# Antibody Fv variants against an Agaricales cupin protein

The target is an (S)-ureidoglycine aminohydrolase cupin domain-containing protein from Agaricales, or possibly one domain of it.

Target sequence: MRLRNWKETVAPTIEDTLRDVHPHTLEEGFHWYAPPGQHVWIKCGDEEGKNVKWRQGTIGGEGDMVFCPMGPFRTYEVYYTVKRKEYKVLMTPGLQPELKPDTPEVRELLRQDGVFI

Starting Fv: VH: QVQLQQSGPRLVRPSQTLSLTCAISGDSITNFKYAWSWIRQSPSRGLEWLGRTYFLYTWKNDYAVSVKSRITVNPDTSRNQFTLQLNSVTPEDTALYYCARLPGLVYIVGEPKKFYWGQGTLVTVSS VL: QSALTQPASVSGSPGQSITISCTGTSSDVGGYFEFNWYQQHPDKAPKVLLYEDSKRRSGVSSRFSGSKSGNTASLTISGLQAEDQADYHCSSWLNIFTEVFGGGTKLTVL

Predicted starting complex, target first:
Amino acid sequence: MRLRNWKETVAPTIEDTLRDVHPHTLEEGFHWYAPPGQHVWIKCGDEEGKNVKWRQGTIGGEGDMVFCPMGPFRTYEVYYTVKRKEYKVLMTPGLQPELKPDTPEVRELLRQDGVFI
Amino acid sequence: QVQLQQSGPRLVRPSQTLSLTCAISGDSITNFKYAWSWIRQSPSRGLEWLGRTYFLYTWKNDYAVSVKSRITVNPDTSRNQFTLQLNSVTPEDTALYYCARLPGLVYIVGEPKKFYWGQGTLVTVSS
Amino acid sequence: QSALTQPASVSGSPGQSITISCTGTSSDVGGYFEFNWYQQHPDKAPKVLLYEDSKRRSGVSSRFSGSKSGNTASLTISGLQAEDQADYHCSSWLNIFTEVFGGGTKLTVL
Repeated sequence: MRLRNWKETVAPTIEDTLRDVHPHTLEEGFHWYAPPGQHVWIKCGDEEGKNVKWRQGTIGGEGDMVFCPMGPFRTYEVYYTVKRKEYKVLMTPGLQPELKPDTPEVRELLRQDGVFI
Repeated sequence: QVQLQQSGPRLVRPSQTLSLTCAISGDSITNFKYAWSWIRQSPSRGLEWLGRTYFLYTWKNDYAVSVKSRITVNPDTSRNQFTLQLNSVTPEDTALYYCARLPGLVYIVGEPKKFYWGQGTLVTVSS
Repeated sequence: QSALTQPASVSGSPGQSITISCTGTSSDVGGYFEFNWYQQHPDKAPKVLLYEDSKRRSGVSSRFSGSKSGNTASLTISGLQAEDQADYHCSSWLNIFTEVFGGGTKLTVL
């Protein structure tokens, strides 16, 4: 079975031609292929779904292929800690705006948004 | 301890909208570790996942391709419940409909996943 | 047709062991995501037996075990009892946004 709303066809997209640029906003998805162990930023809440903010996390491994007709997406396990509890979340870069790579450009966007360090 | 209680009409005319409600007790609909799902069952198609709603930093919805153009799943945080709306029904939509709390995208490492299903509502689509 | 294929029926005698398979119709289905197994008695909602391929829900007998190889999951029931007569469903994900169920397997205990 294939998803139909954003993955119904395989065609070159603007994202495919812009893979080596950095994100311009925190609000839109950014597509990239994450190496294992890469440091990332993830927007998430605490156990009760409150105190939503950008937190540091790490990519757990190579990532698994997402089955879709648009081609080479990968789903990653992302690990992060809140109040000494380790969380795991499944994320597909570009499709979920809550994940960004830890790069100088992203850190600047976070600084502008009021996130420190 | 978590319980899902379903309600809604059992007979719907073709071309009308099927609407069902699932009330949650023993958990909050904003529990981000889980998704609030609708599944239906018929003799010809077996169990068929229809869609879900869940809260991350905002409310999200995911729908099966087979019903995507007709389905809406809405959370109601004030009543701690969620609804299914399926538009433009035909007799092929006749099925036993379940709501369920199923694991979502996020979990605490080492914590068991706990699944809960409602009692089921048989909805017949017929003139 | 479902993206997960199960045999329509299996049968066994009390005390025997049986295995129910659940296979993705392509390497993209079942190869990347964990499987769940549900037991459903007549006129009852499905109830999870196993999740994450092999983890039993609290209170489920160790007679139920699960495994996964490639895009195929297996549910094994040892020491069959009359109460095991039920429908068994597997489930998994096509991707993190889409769940899928197998067609179901009716187990008859002879």

The site spans the target's K85–M91 strand, neighbouring strands, the acidic G45–G49 loop and the L95–E98 loop. Binder residues are marked HC (heavy chain) or LC (light chain), and unmarked residues belong to the target. Numbering is sequential along each chain. The structures and binding effects described here are plausible, but all are computed rather than measured.

## Round 1: HC I108->Y

Once HC I108->Y is made, the predicted interaction is weaker than in the starting design, which remains the running best. This CDR-H3 isoleucine rests against E47 and Y87. Tyrosine leaves E47 to lie along K85, E86 and Y87, and the Fv shifts, suggesting that the ring is too bulky for the original fit.

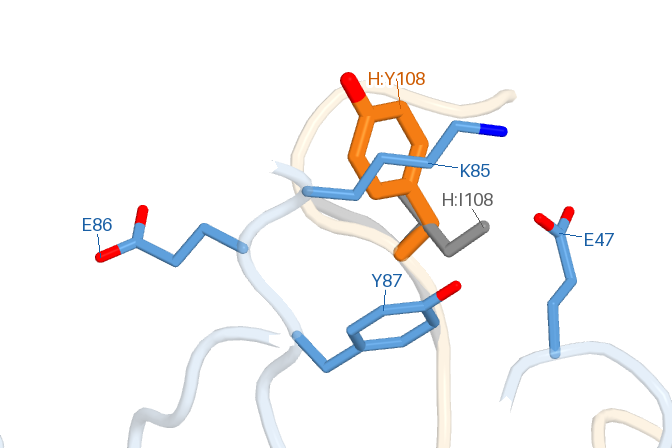
HC I108->Y near E47, K85, E86 and Y87, with the old side chain gray, the new one orange and target residues blue. Throughout, dashed lines are the polar contacts of just the one model drawn; the text goes by what most predictions agree on, which may be fewer bonds.

## Round 2: HC V109->Y

Upon HC V109->Y, the complex is predicted to form far less readily. In CDR-H3, valine sits against Y79 and E86 and shares a backbone hydrogen bond with E86. The tyrosine variant cannot be placed reliably, so crowding of this backbone pairing is only a possible cause.

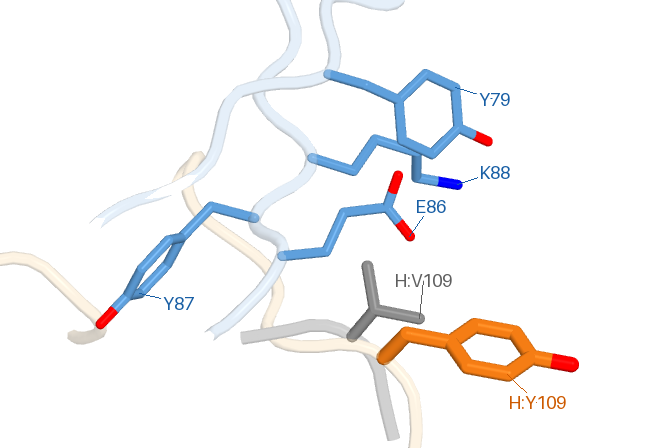
HC V109->Y with Y79, E86, Y87 and K88.

## Round 3: HC L105->A

For the HC L105->A variant, predicted affinity falls relative to the running best. This CDR-H3 leucine pairs its backbone with that of L90. Alanine loses the hydrogen bond and only grazes K88, V89 and L90 as the Fv moves. The leucine side chain may help hold the loop in position for pairing.

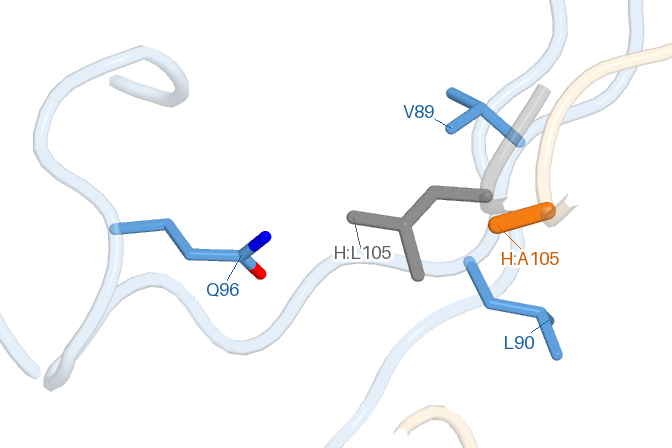
HC L105->A with V89, L90 and Q96.

## Round 4: HC V106->D

Once HC V106->D is made, the modelled interaction is severely undermined. The CDR-H3 valine makes a hydrophobic contact with V89, whereas aspartate yields no dependable binding arrangement. A likely reason is the cost of stripping water from a charge beside a nonpolar side chain.

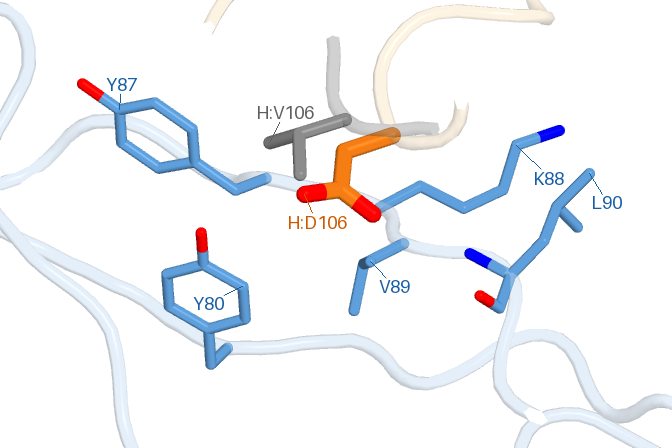
HC V106->D laid onto the earlier design's pose, with Y80, Y87, K88, V89 and L90.

## Round 5: HC L105->W

Upon HC L105->W, the complex is expected to form less readily. Leucine supports the backbone bond to L90, but with tryptophan the Fv's placement is uncertain. Since alanine also does worse, this position seems to suit a medium-sized side chain.

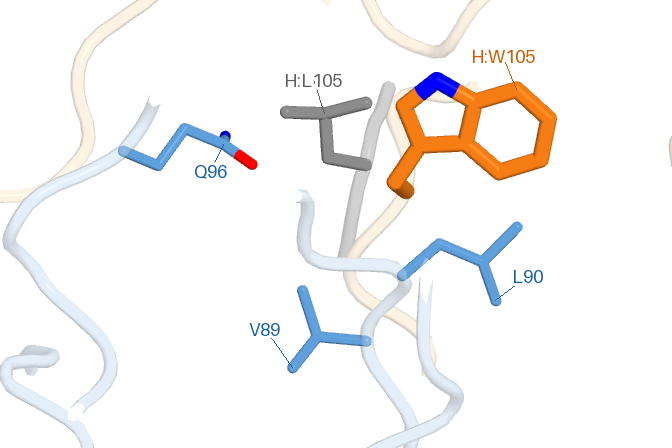
HC L105->W with V89, L90 and Q96.

## Round 6: LC F97->R

For the LC F97->R variant, computed affinity stays about level, and the edit is not kept. The CDR-L3 phenylalanine lies against L95 and Q96, while arginine finds no lasting partner. The Fv also shifts, bringing LC E34 near the similarly charged E77. The contacts do not explain why this costs so little.

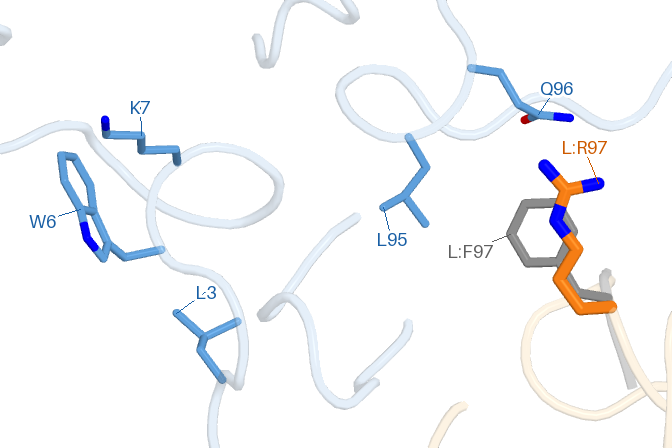
LC F97->R with L3, W6, K7, L95 and Q96.

## Round 7: HC V109->N

Once HC V109->N is made, the predicted interaction is much weaker. Valine's contacts with Y79 and E86 give way to an uncertain binding mode. Asparagine is near valine in size but polar, so this result and the tyrosine one suggest a need for a side chain that is both compact and nonpolar.

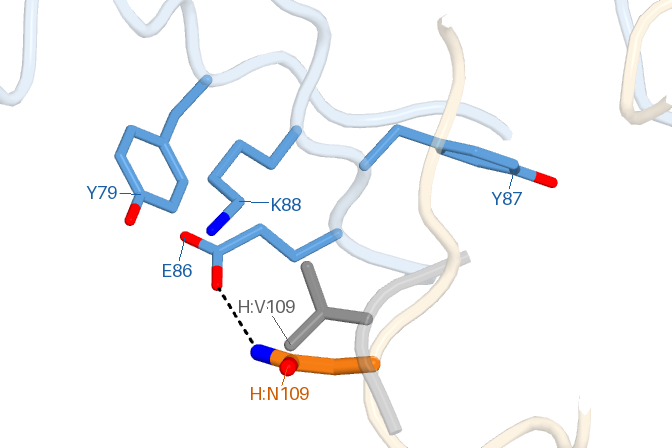
HC V109->N with Y79, E86, Y87 and K88.

## Round 8: HC F32->I

Upon HC F32->I, the complex is predicted to form far more readily, and this variant becomes the running best. In CDR-H1, phenylalanine touches D46, E47, G49 and Y87. Isoleucine keeps only D46 and E47 but adds a backbone hydrogen bond to E47.

Nearby, HC T30 gains hydrogen bonds to the backbones of E48 and G49, and HC K33 settles against E47, although LC I96 loses touch with M91. The smaller side chain probably lets CDR-H1 approach the acidic loop closely enough to pair with its backbone.

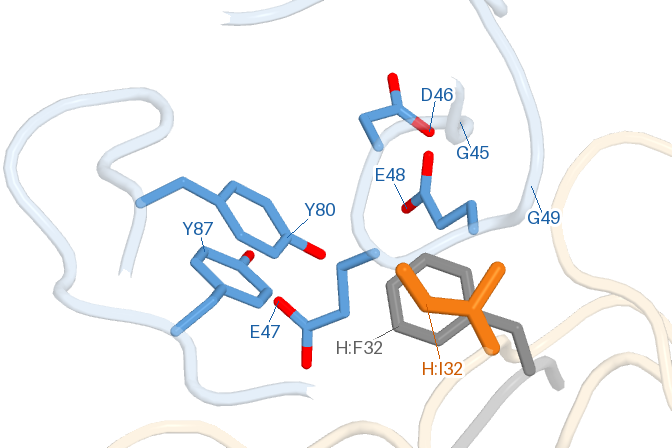
HC F32->I with the G45–G49 loop, Y80 and Y87.

## Round 9: HC T30->S

For the HC T30->S variant, predicted affinity roughly matches the running best, so threonine stays. Serine keeps the backbone bond from CDR-H1 to G49 but loses the bond to E48, while HC I32 trades contact with D46 for G45. The E48 bond alone appears to matter little.

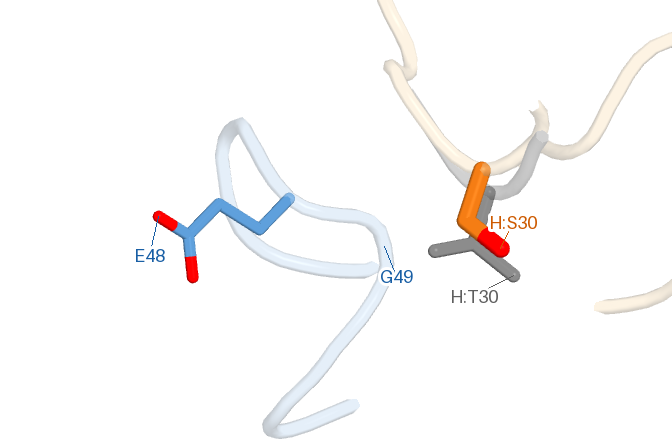
HC T30->S with E48 and G49.

## Round 10: LC I96->N

Once LC I96->N is made, the computed interaction is undermined. This CDR-L3 isoleucine leans on T75 and L90. Asparagine retains T75 and hydrogen-bonds to T92, but leaves L90, and the Fv shifts. The new polar bond apparently fails to repay the lost hydrophobic contact.

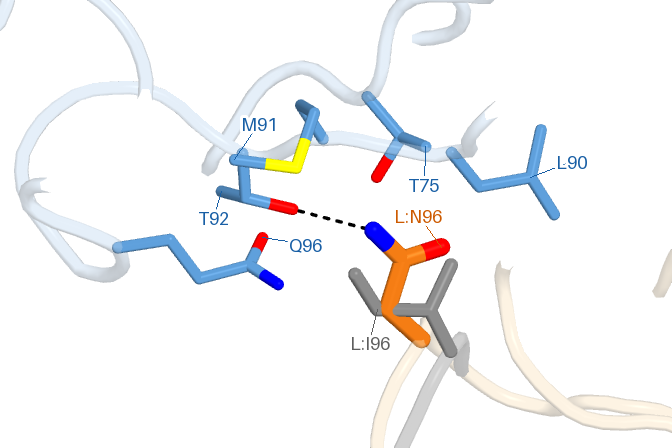
LC I96->N with T75, L90, M91, T92 and Q96.

## Round 11: HC K60->G

Upon HC K60->G, the modelled complex forms less readily. The CDR-H2 lysine makes a salt bridge with E98, whereas glycine has no stable contact, and LC F97 also parts from Q96. Losing the charge pair is the simplest explanation, though glycine's flexibility may contribute.

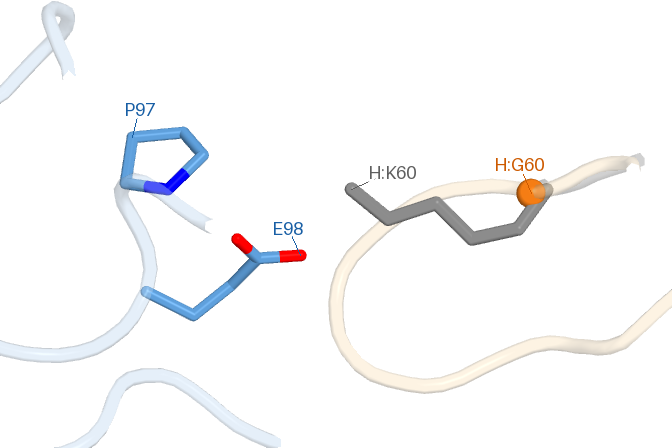
HC K60->G with P97 and E98.

## Round 12: HC L56->H

For the HC L56->H variant, expected affinity holds about level, and leucine is retained. Both CDR-H2 residues contact C44 and E98 and share a backbone bond with G45. Histidine also reaches I42 and hydrogen-bonds to E98, gains perhaps offset by the cost of burying a polar ring.

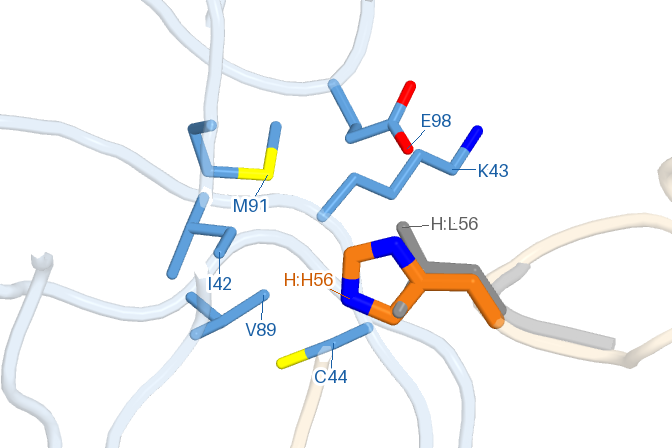
HC L56->H with nearby residues including I42, C44 and E98.

## Round 13: LC I96->V

Once LC I96->V is made, the predicted interaction is essentially preserved, and the running best is unchanged. Valine is one carbon smaller but still meets T75 and L90. Set beside asparagine, it suggests that nonpolar character matters more here than exact size.

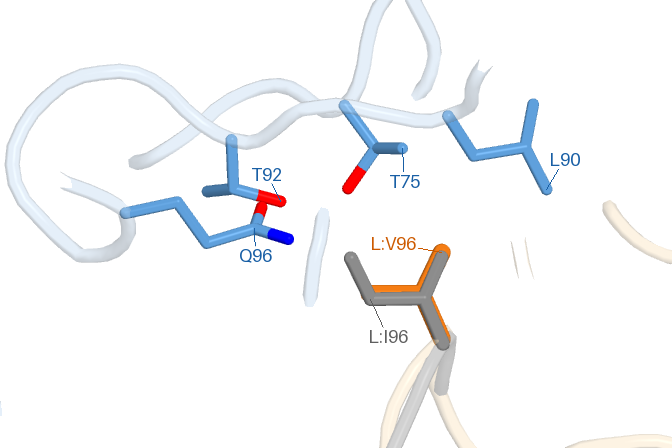
LC I96->V with T75, L90, T92 and Q96.

## Round 14: LC Y32->T

Upon LC Y32->T, the complex is predicted to form about as readily, and the edit is not carried forward. In the running best, this CDR-L1 tyrosine only brushes M65. Threonine contacts D64, while the backbone bonds from HC T30 to G49 and HC L56 to G45 disappear, as does the contact of HC I32 with D46. These changes do not readily explain the level outcome.

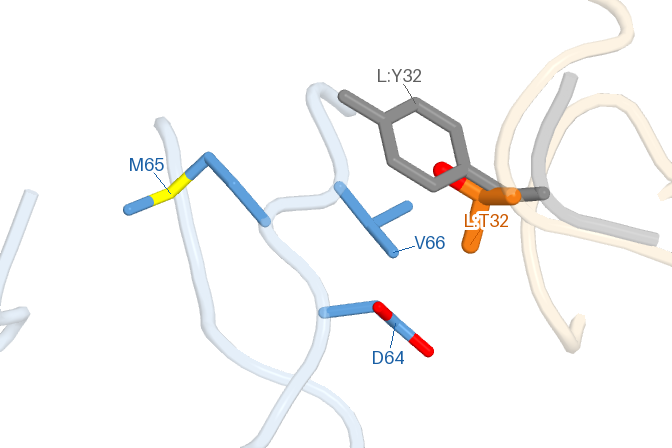
LC Y32->T with D64, M65 and V66.

## Round 15: HC Y107->F

For the HC Y107->F variant, predicted affinity rises, making it the running best. The CDR-H3 tyrosine lies against K88 and hydrogen-bonds to it through both backbone and side chain. Phenylalanine gives up only the side-chain bond and adds contact with L90, while LC I96 regains M91. The extra nonpolar packing seems to outweigh the hydroxyl's bond.

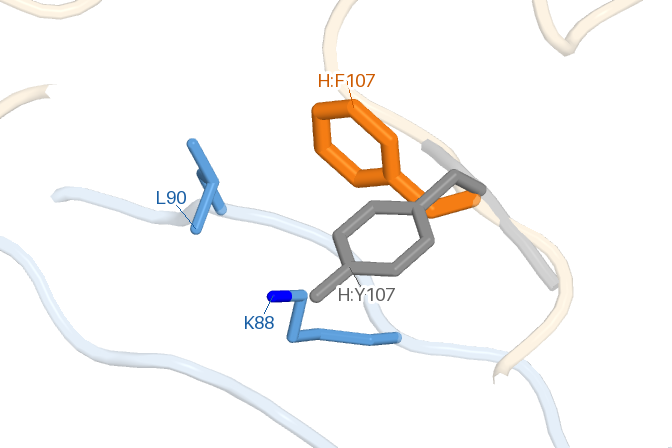
HC Y107->F with K88 and L90.

## Round 16: HC F107->E

Once HC F107->E is made, the modelled interaction remains much as in the running best, which keeps phenylalanine. Glutamate loses L90 but preserves the backbone bond and packing with K88, and adds a salt bridge to it. That charge pair plausibly compensates for the missing ring.

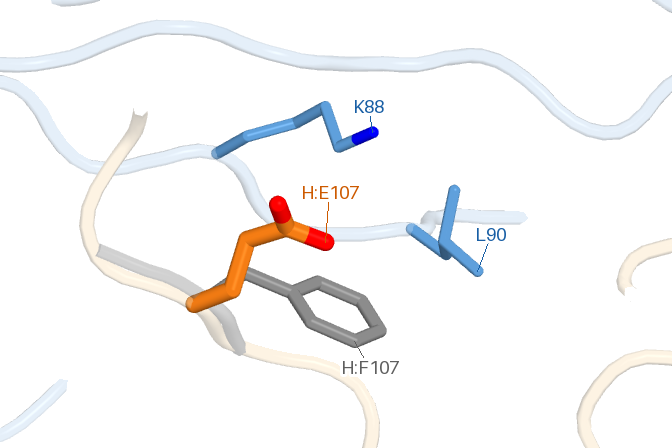
HC F107->E with K88 and L90.

## Round 17: HC K33->L

Upon HC K33->L, the complex is expected to form about as readily, so lysine stays. This CDR-H1 lysine rests on E47 and forms a salt bridge with it. Leucine touches E47 and Y87, and HC E111 no longer sits close to E47. Added packing and reduced repulsion may balance the lost bridge.

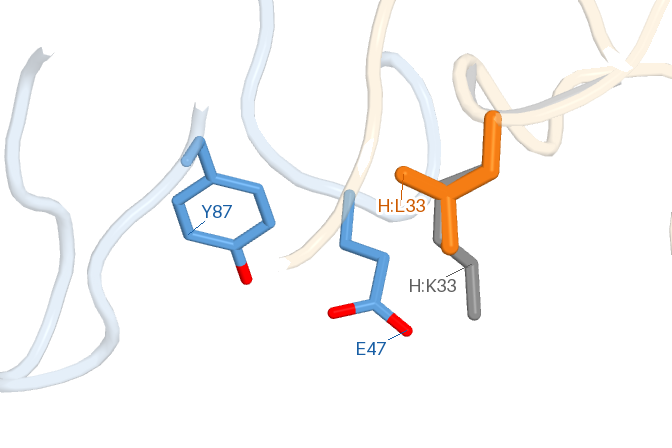
HC K33->L with E47 and Y87.

## HC F32->I/Y107->F

The overall best design carries HC F32->I/Y107->F and is predicted to bind far better than the start, with a confidently modelled interface.

Final Fv: VH: QVQLQQSGPRLVRPSQTLSLTCAISGDSITNIKYAWSWIRQSPSRGLEWLGRTYFLYTWKNDYAVSVKSRITVNPDTSRNQFTLQLNSVTPEDTALYYCARLPGLVFIVGEPKKFYWGQGTLVTVSS VL: QSALTQPASVSGSPGQSITISCTGTSSDVGGYFEFNWYQQHPDKAPKVLLYEDSKRRSGVSSRFSGSKSGNTASLTISGLQAEDQADYHCSSWLNIFTEVFGGGTKLTVL

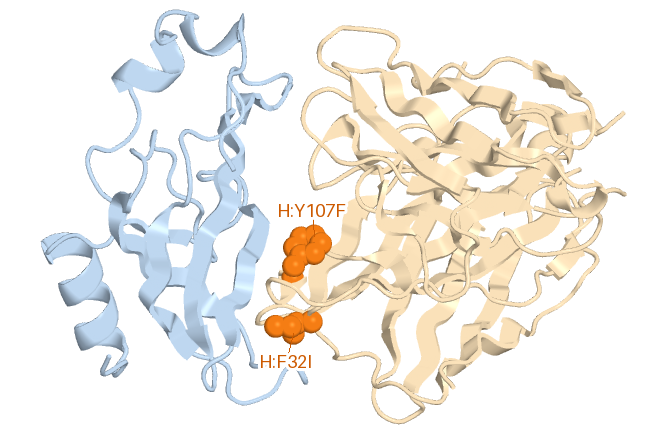
The whole final complex, with the target pale blue, the binder pale orange and the side chains that differ from the start as orange spheres.

## What the target wants from a binder

The predictions favor a CDR-H3 that pairs its backbone with E86, K88 and L90. That stretch does best with medium-sized leucine at HC 105, compact nonpolar valines at HC 106 and HC 109, and isoleucine at HC 108. HC 107 can use either phenylalanine to reach L90 or glutamate to pair with K88.

At the acidic loop, they favor isoleucine over phenylalanine at HC 32, apparently because it permits backbone hydrogen bonds. They also favor lysine at HC 60 opposite E98, and isoleucine or valine at LC 96 against T75 and L90. HC 30, HC 33, HC 56, LC 32 and LC 97 each tolerate the one replacement tried.

The predictions argue against swapping the aliphatic CDR-H3 residues for large aromatic ones, trimming HC 105 to alanine, removing the HC K60 side chain, and placing polar or charged groups at HC 106, HC 109 or LC 96.